Mutating a minibinder against an MliC family protein

The target is an MliC family protein from unclassified Devosia: MSPNRYHAVAVSLFLTLSTPGAHALSATITLNLGIEGTGTAEQRAVQYACDKGEPFEVTYVNAAPNYLALLPIDGKQLLMREVISASGAKYVADVWVWWTKGSDAQLYDLRDGPDAAPIDACYEVTDAP

The starting binder: GTRTRSETRVDDDGYVFDIEVEEELINGEWRITKVNIIKRPAKNPSPDEPSISIGLEAKTPEERQAINEIFESEEKLRAFLRQIGDKLPLQ

Backbone model:
């Protein structure tokens, strides 16, 4: 009996990193994901406009069982992982929660407490360039 | 010419950083021009766990200086690796 095989899929992202001397470097980030069988990885960039903050782009990576989002927060790109939620897709990393439901999404700061309102409400822009 | 070397570091959270460095001879000195870093968990990785590769390539003299700064001391290298861990968590 042969075990099922995983195949590696590379998803490339670009990120700016800082050196100790405060210089900026552009980095190519490759996510090496194991995908069972003939599955594929999908990467989708989505533009959002928000009620309070400036517009920004979120990159989603769907490569079952890995569901990730790359989100710009406080001038940094943050790699977030989807967690179980009752509805929509809920991504978490550090103190941040990015919770999407259809074309809408809300950003939460967990430091505000479990009952706090989202710090911003955002919606997908259909005219993204 | 060019030459390569490999290094490994383990952070306090148990992640392993496999570091591959490519150097070129420039003006009589070996200078780093390309770095590839693989961040992975230390214990029994499985095929369905992600690993993250970070590629740095110096396309300008300024970028080359910035990359070489990372490797000037263990303190600078550890600080750079900590930034990667903070920005690209594997959970």

All structures and binding effects here are computed estimates, and none has been checked by experiment.

1. Logged P50I and G55Y. Predicted affinity for the target: improved. Pro50, in the binder's fourth strand, had only grazed the target, whereas Ile50 packed against target Leu33, Leu68 and Leu79. Tyr55 kept glycine's backbone hydrogen bond to target Thr28. Isoleucine suits both a strand and a leucine patch, though this round could not separate the mutations. The pair became the reference.

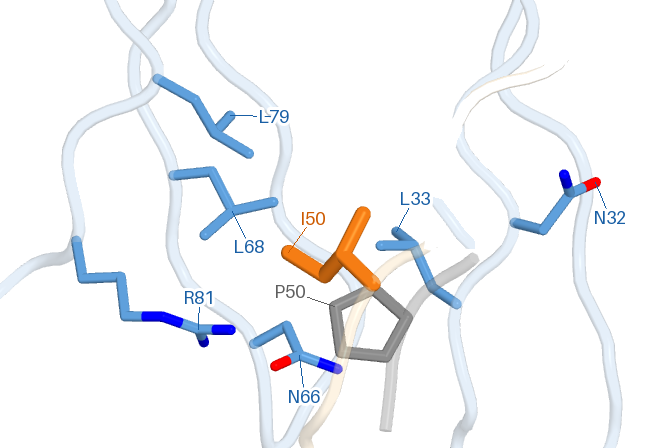
P50I near target Leu33, Leu68 and Leu79, with the old side chain gray, the new one orange and target residues blue. These views use one predicted model apiece and draw its polar contacts as dashes; a bond that most other predictions lack is treated as absent in the text.

2. P47K probably left the binder holding the target about as tightly. In the binder's loop, proline had rested on target Tyr6, while lysine only brushed target Asn66. That ring contact seemed dispensable, and the reference stood.

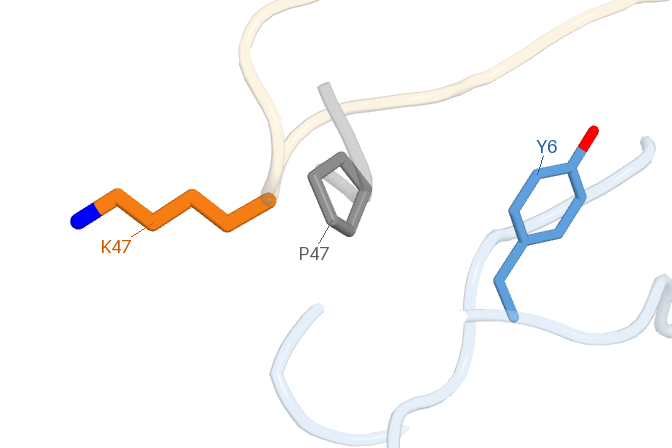
P47K beside target Tyr6.

3. Per the model, binding after I54R, Y55L, L56A and L88W moved sharply downward. No reliable pose emerged. Binder Ile54, Leu56 and Leu88 had together covered target Leu15, Leu25, Ala27 and Ile29. Adding charge, shrinking a side chain or crowding this nonpolar surface could each have hurt. The reference stayed.

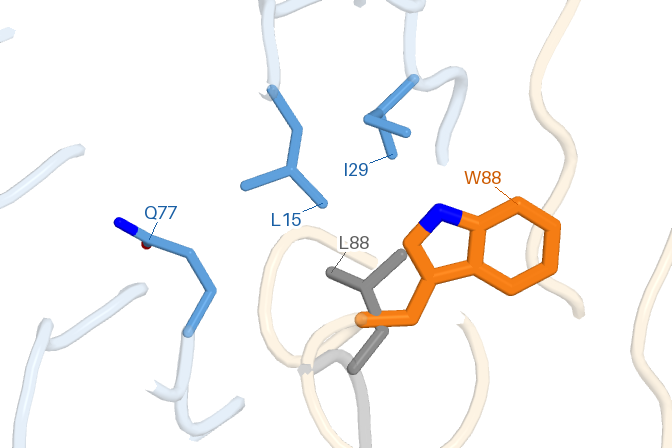
L88W overlaid on the earlier pose, with target Leu15, Ile29 and Gln77.

4. Logged D86E. Predicted affinity: maintained. On the binder's second helix, aspartate had skimmed target Lys76, and glutamate skimmed target Leu78 instead. Neither acid made a substantial contact, and the reference kept Asp86.

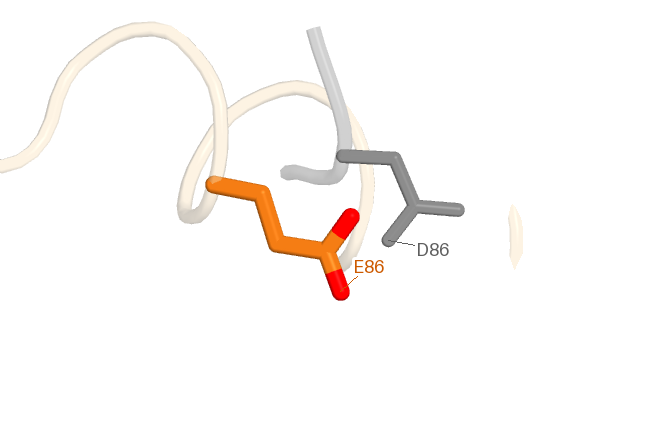
D86E, with no target residue near enough to show.

5. A66Y probably left binding just as tight. Like alanine, tyrosine on the binder's first helix lay against target Thr19, His23 and Leu25. The ring apparently fitted without finding new partners, and binder Ile70 lost contact with target Thr19. Ala66 stayed.

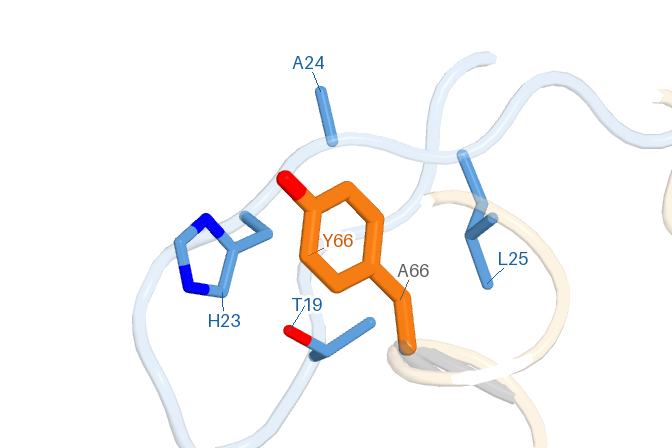
A66Y near target Thr19, His23 and Leu25, with the old binder overlaid on the new pose.

6. Modelled binding after S51P, I67L, E69D and F80M fell far below the reference, with no dependable pose. Binder Ser51 had hydrogen-bonded to target Asn32 through backbone and side chain. Proline lacks both the amide hydrogen and the hydroxyl, making it a suspect. However, the helix mutations also altered residues touching target Leu25, Gly21 and Leu17. None was kept.

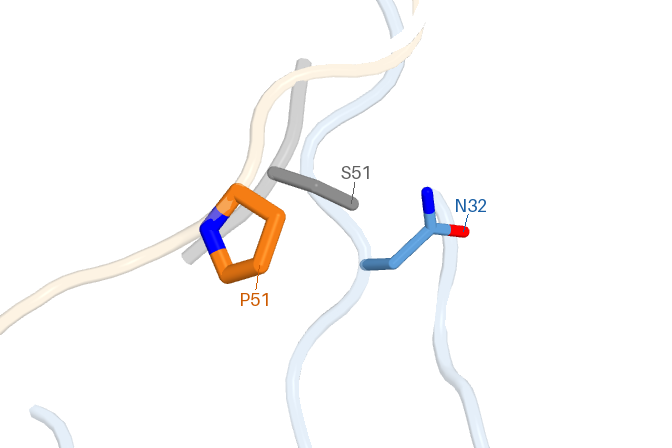
S51P beside target Asn32.

7. Logged P47K, E49P, I52F and I67L. Predicted affinity: improved. Binder Ile52 had packed against target Leu31, and the larger Phe52 reached target Ile29 and Leu70 as well. Binder Pro49, replacing a barely engaged glutamate, took over the contact with target Tyr6 that Lys47 gave up. Binder Leu67 stayed on target Leu25. Broader nonpolar coverage plausibly helped, though no mutation was isolated, and all four entered the reference.

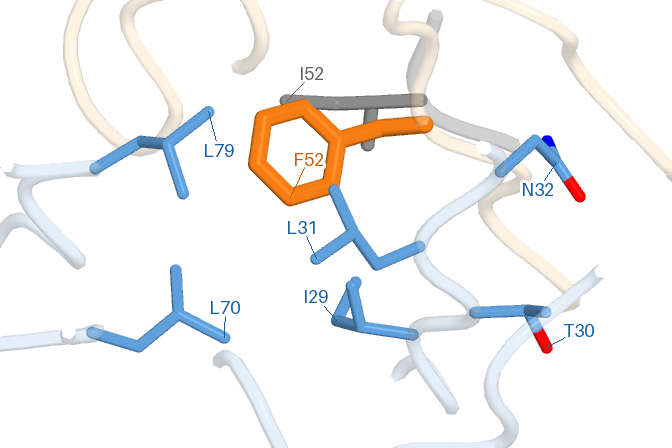
I52F among target Ile29, Leu31 and Leu70.

8. I50P probably left the binder holding on far less tightly. Isoleucine had packed against target Leu33 and Leu79, while the proline variant had no trustworthy pose. The starting binder had accommodated Pro50, so the newly adjacent Pro49 may have compounded the lost packing by stiffening the backbone. Ile50 stayed.

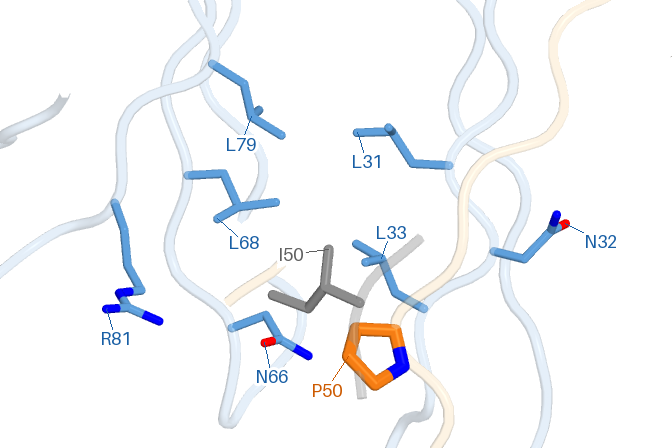
I50P near target Leu31, Leu33 and Leu79.

9. Per the model, binding after L67I moved neither up nor down appreciably. Both isomers packed against target Leu25, suggesting that branching mattered little at this helix position. The reference kept Leu67.

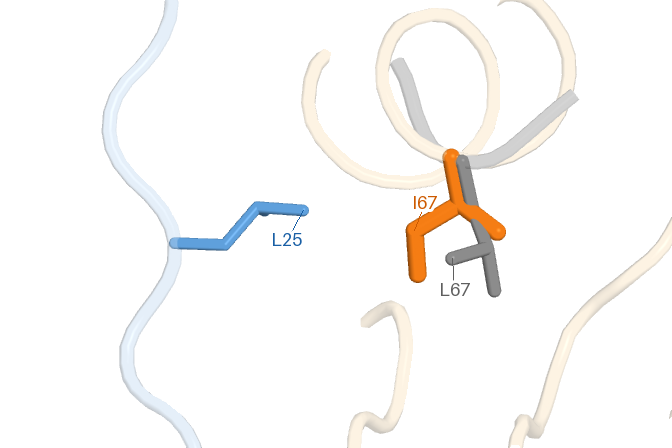
L67I beside target Leu25.

10. Logged I50W. Predicted affinity: much worse. Tryptophan touched target Leu31 in place of Leu33 and Leu79. Elsewhere, binder Phe52 lost target Leu70, and binder Lys87 lost its backbone pairing with target Gln77. The bulky ring likely disturbed the surrounding fit, and the reference stood.

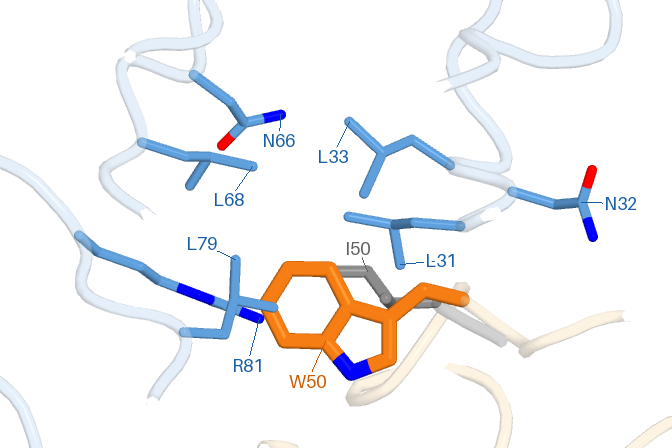
I50W near target Leu31, Leu33 and Leu79.

11. D48R probably left binding about as tight. In the binder's loop, aspartate had hovered by target Gly34, Pro65 and Asn66, whereas arginine lay against target Tyr6. Neither that contact nor the reversed charge brought a clear gain, so Asp48 stayed.

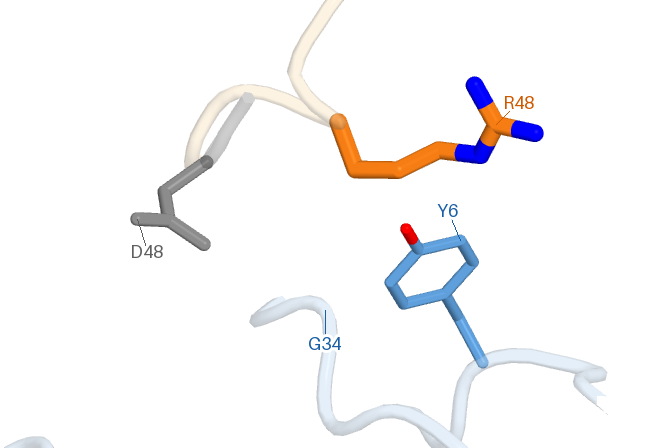
D48R near target Tyr6 and Gly34, with the old binder overlaid on the new pose.

12. Computed binding after I54N, Y55N, A66Y and L67S moved steeply downward, and the pose became uncertain. Binder Ile54 and Leu67 had covered target Ile29 and Leu25, which offer polar side chains little. Asn55 may also have weakened the strand. A66Y, tolerated alone earlier, seemed the least likely cause. The set was dropped.

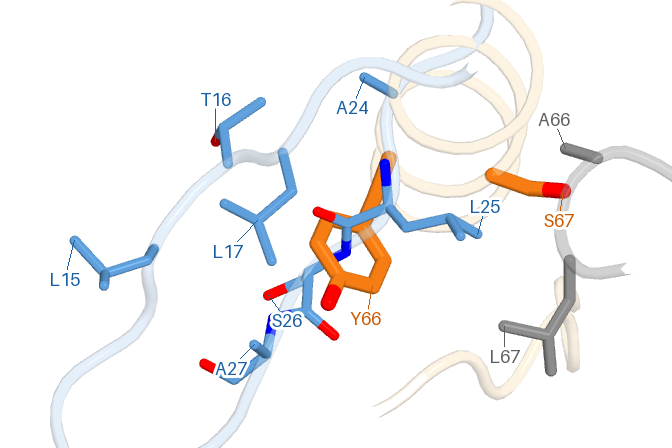
A66Y and L67S overlaid on the earlier pose, near target Leu17, Ala24 and Leu25.

13. Logged K87E. Predicted affinity: much worse. On the binder's second helix, lysine had packed against target Leu15, hydrogen-bonded to the backbone of target Thr16 and paired backbones with target Gln77. Glutamate lost all of this, and binder Phe52 and Leu56 shed contacts too. A carboxylate cannot donate a hydrogen bond to a backbone carbonyl, which may explain the loosening. Lys87 stayed.

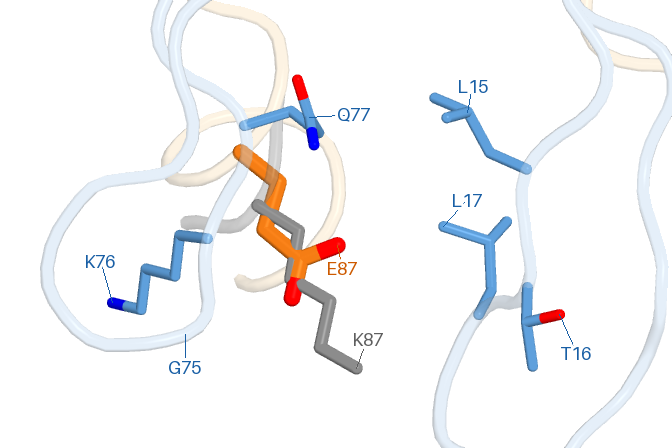
K87E near target Leu15, Thr16 and Gln77.

14. D48G probably left the binder holding the target more tightly. Aspartate had made only glancing contacts, and glycine made no lasting ones. Neighboring binder Lys47, however, now packed against target Pro65 and hydrogen-bonded through its backbone to target Asn66, despite nearing the like-charged target Arg81. Since arginine had also removed the acid without benefit, glycine's flexibility was the likelier explanation. This became the reference.

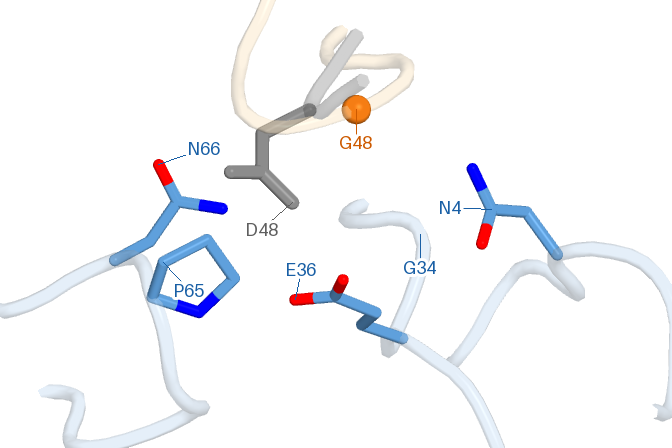
D48G near target Gly34, Pro65 and Asn66.

15. Per the model, binding after P49F, S51M, E69S and K87V moved far downward. Binder Phe49 traded target Tyr6 for Ala8 and Leu33, while Ser69 preserved glutamate's contacts. Binder Met51 lost the side-chain hydrogen bond to target Asn32, and Val87 lost the bonds to target Thr16 and Gln77. Those polar losses plausibly contributed, though blame could not be apportioned. The reference stood.

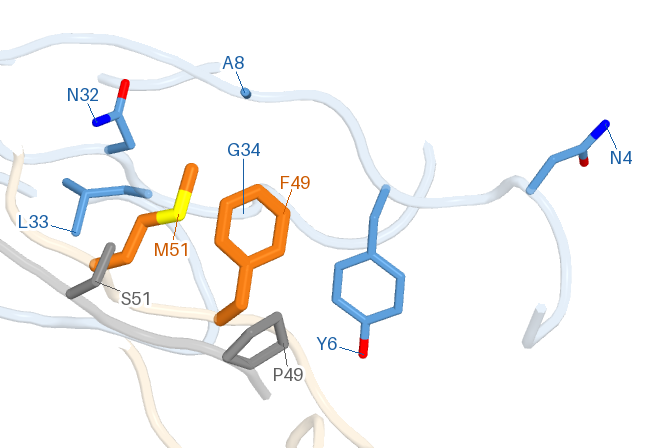
P49F and S51M near target Tyr6, Ala8, Asn32 and Leu33.

16. Logged P49A, I50R, A66F and D86L. Predicted affinity: much worse. No convincing pose was found. Binder Ile50 had nestled against target Leu31, Leu33 and Leu79, an unfavorable place for arginine's charge, and Pro49 had rested on target Tyr6 and Gly34. Either replacement, or the helix mutations, could have mattered. None was kept.

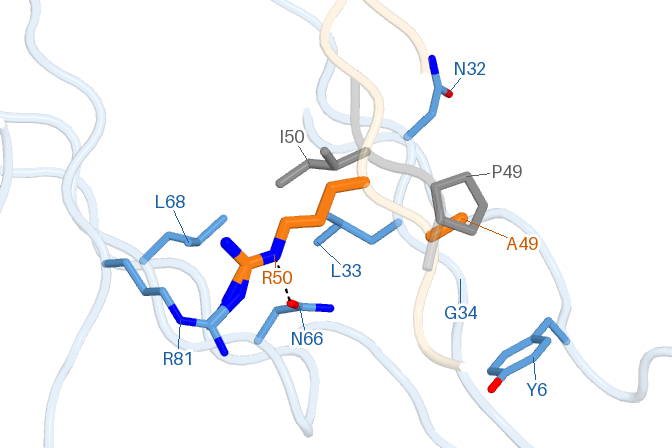
I50R and P49A near target Tyr6, Leu33, Leu68 and Arg81.

17. K47V with Q83L probably left binding far weaker. Binder Val47 still touched target Pro65 and removed the like-charge pairing with target Arg81, but lost the backbone bond to target Asn66. On the second helix, binder Gln83 had packed against target Leu17 and Ser18 and hydrogen-bonded to the latter's backbone, whereas leucine only grazed Ser18. Either lost bond could have contributed, and the reference stayed.

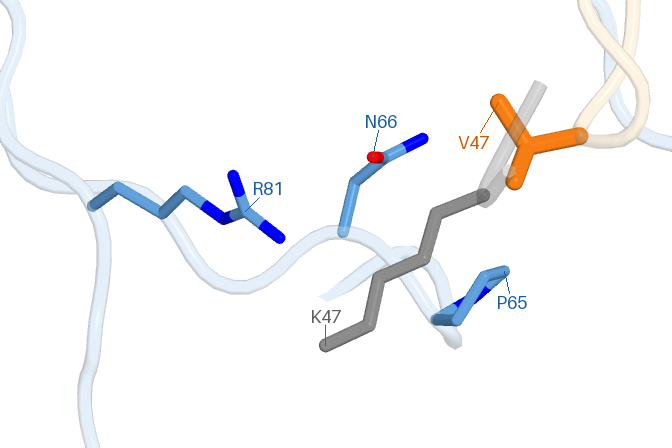
K47V near target Pro65, Asn66 and Arg81.

18. Modelled binding after S51K moved sharply downward. Lysine kept the backbone pairing with target Asn32 but merely lay against that residue, losing serine's side-chain hydrogen bond. This lone mutation suggested that the small hydroxyl mattered, consistent with the earlier proline and methionine variants. Ser51 stayed.

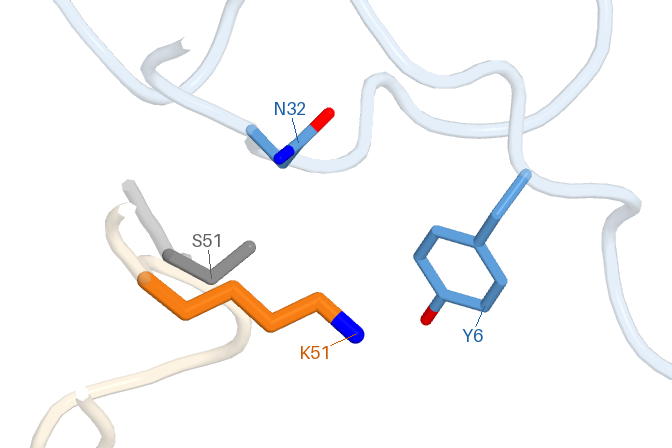
S51K near target Tyr6 and Asn32.

The best design came from round 14 and carried P47K, D48G, E49P, P50I, I52F, G55Y and I67L. It had a confidently modelled interface and was predicted to bind far better than the start.

Its sequence: GTRTRSETRVDDDGYVFDIEVEEELINGEWRITKVNIIKRPAKNPSKGPISFSIYLEAKTPEERQALNEIFESEEKLRAFLRQIGDKLPLQ

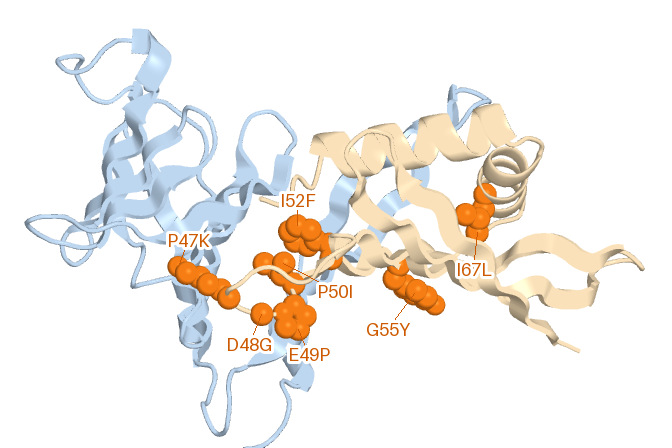
The final complex, with the target pale blue, the binder pale orange and the mutated side chains as orange spheres.

The predictions favor a binder strand that pairs with target Thr28, Thr30 and Asn32 through binder Tyr55, Ser53 and Ser51, keeping a small hydroxyl at 51. Between these, binder Ile50, Phe52, Ile54 and Leu56 supply nonpolar side chains for the surface running from target Leu25 to Leu33. Position 50 appears to want a medium, branched aliphatic residue, while 52 accommodates a ring. In the preceding binder loop, flexible Gly48 is favored, with Pro49 against target Tyr6.

On the binder's helices, the models favor leucine or isoleucine at 67 against target Leu25, Lys87 bonding to the backbone of target Thr16, and, less certainly, Gln83 bonding to that of target Ser18. Binder positions 66 and 86 tolerated tyrosine and glutamate without gain. The predictions argue against proline or tryptophan at 50, lysine at 51 and glutamate at 87. On evidence from combined mutations only, they also discourage polar or charged side chains at 50, 54 and 67.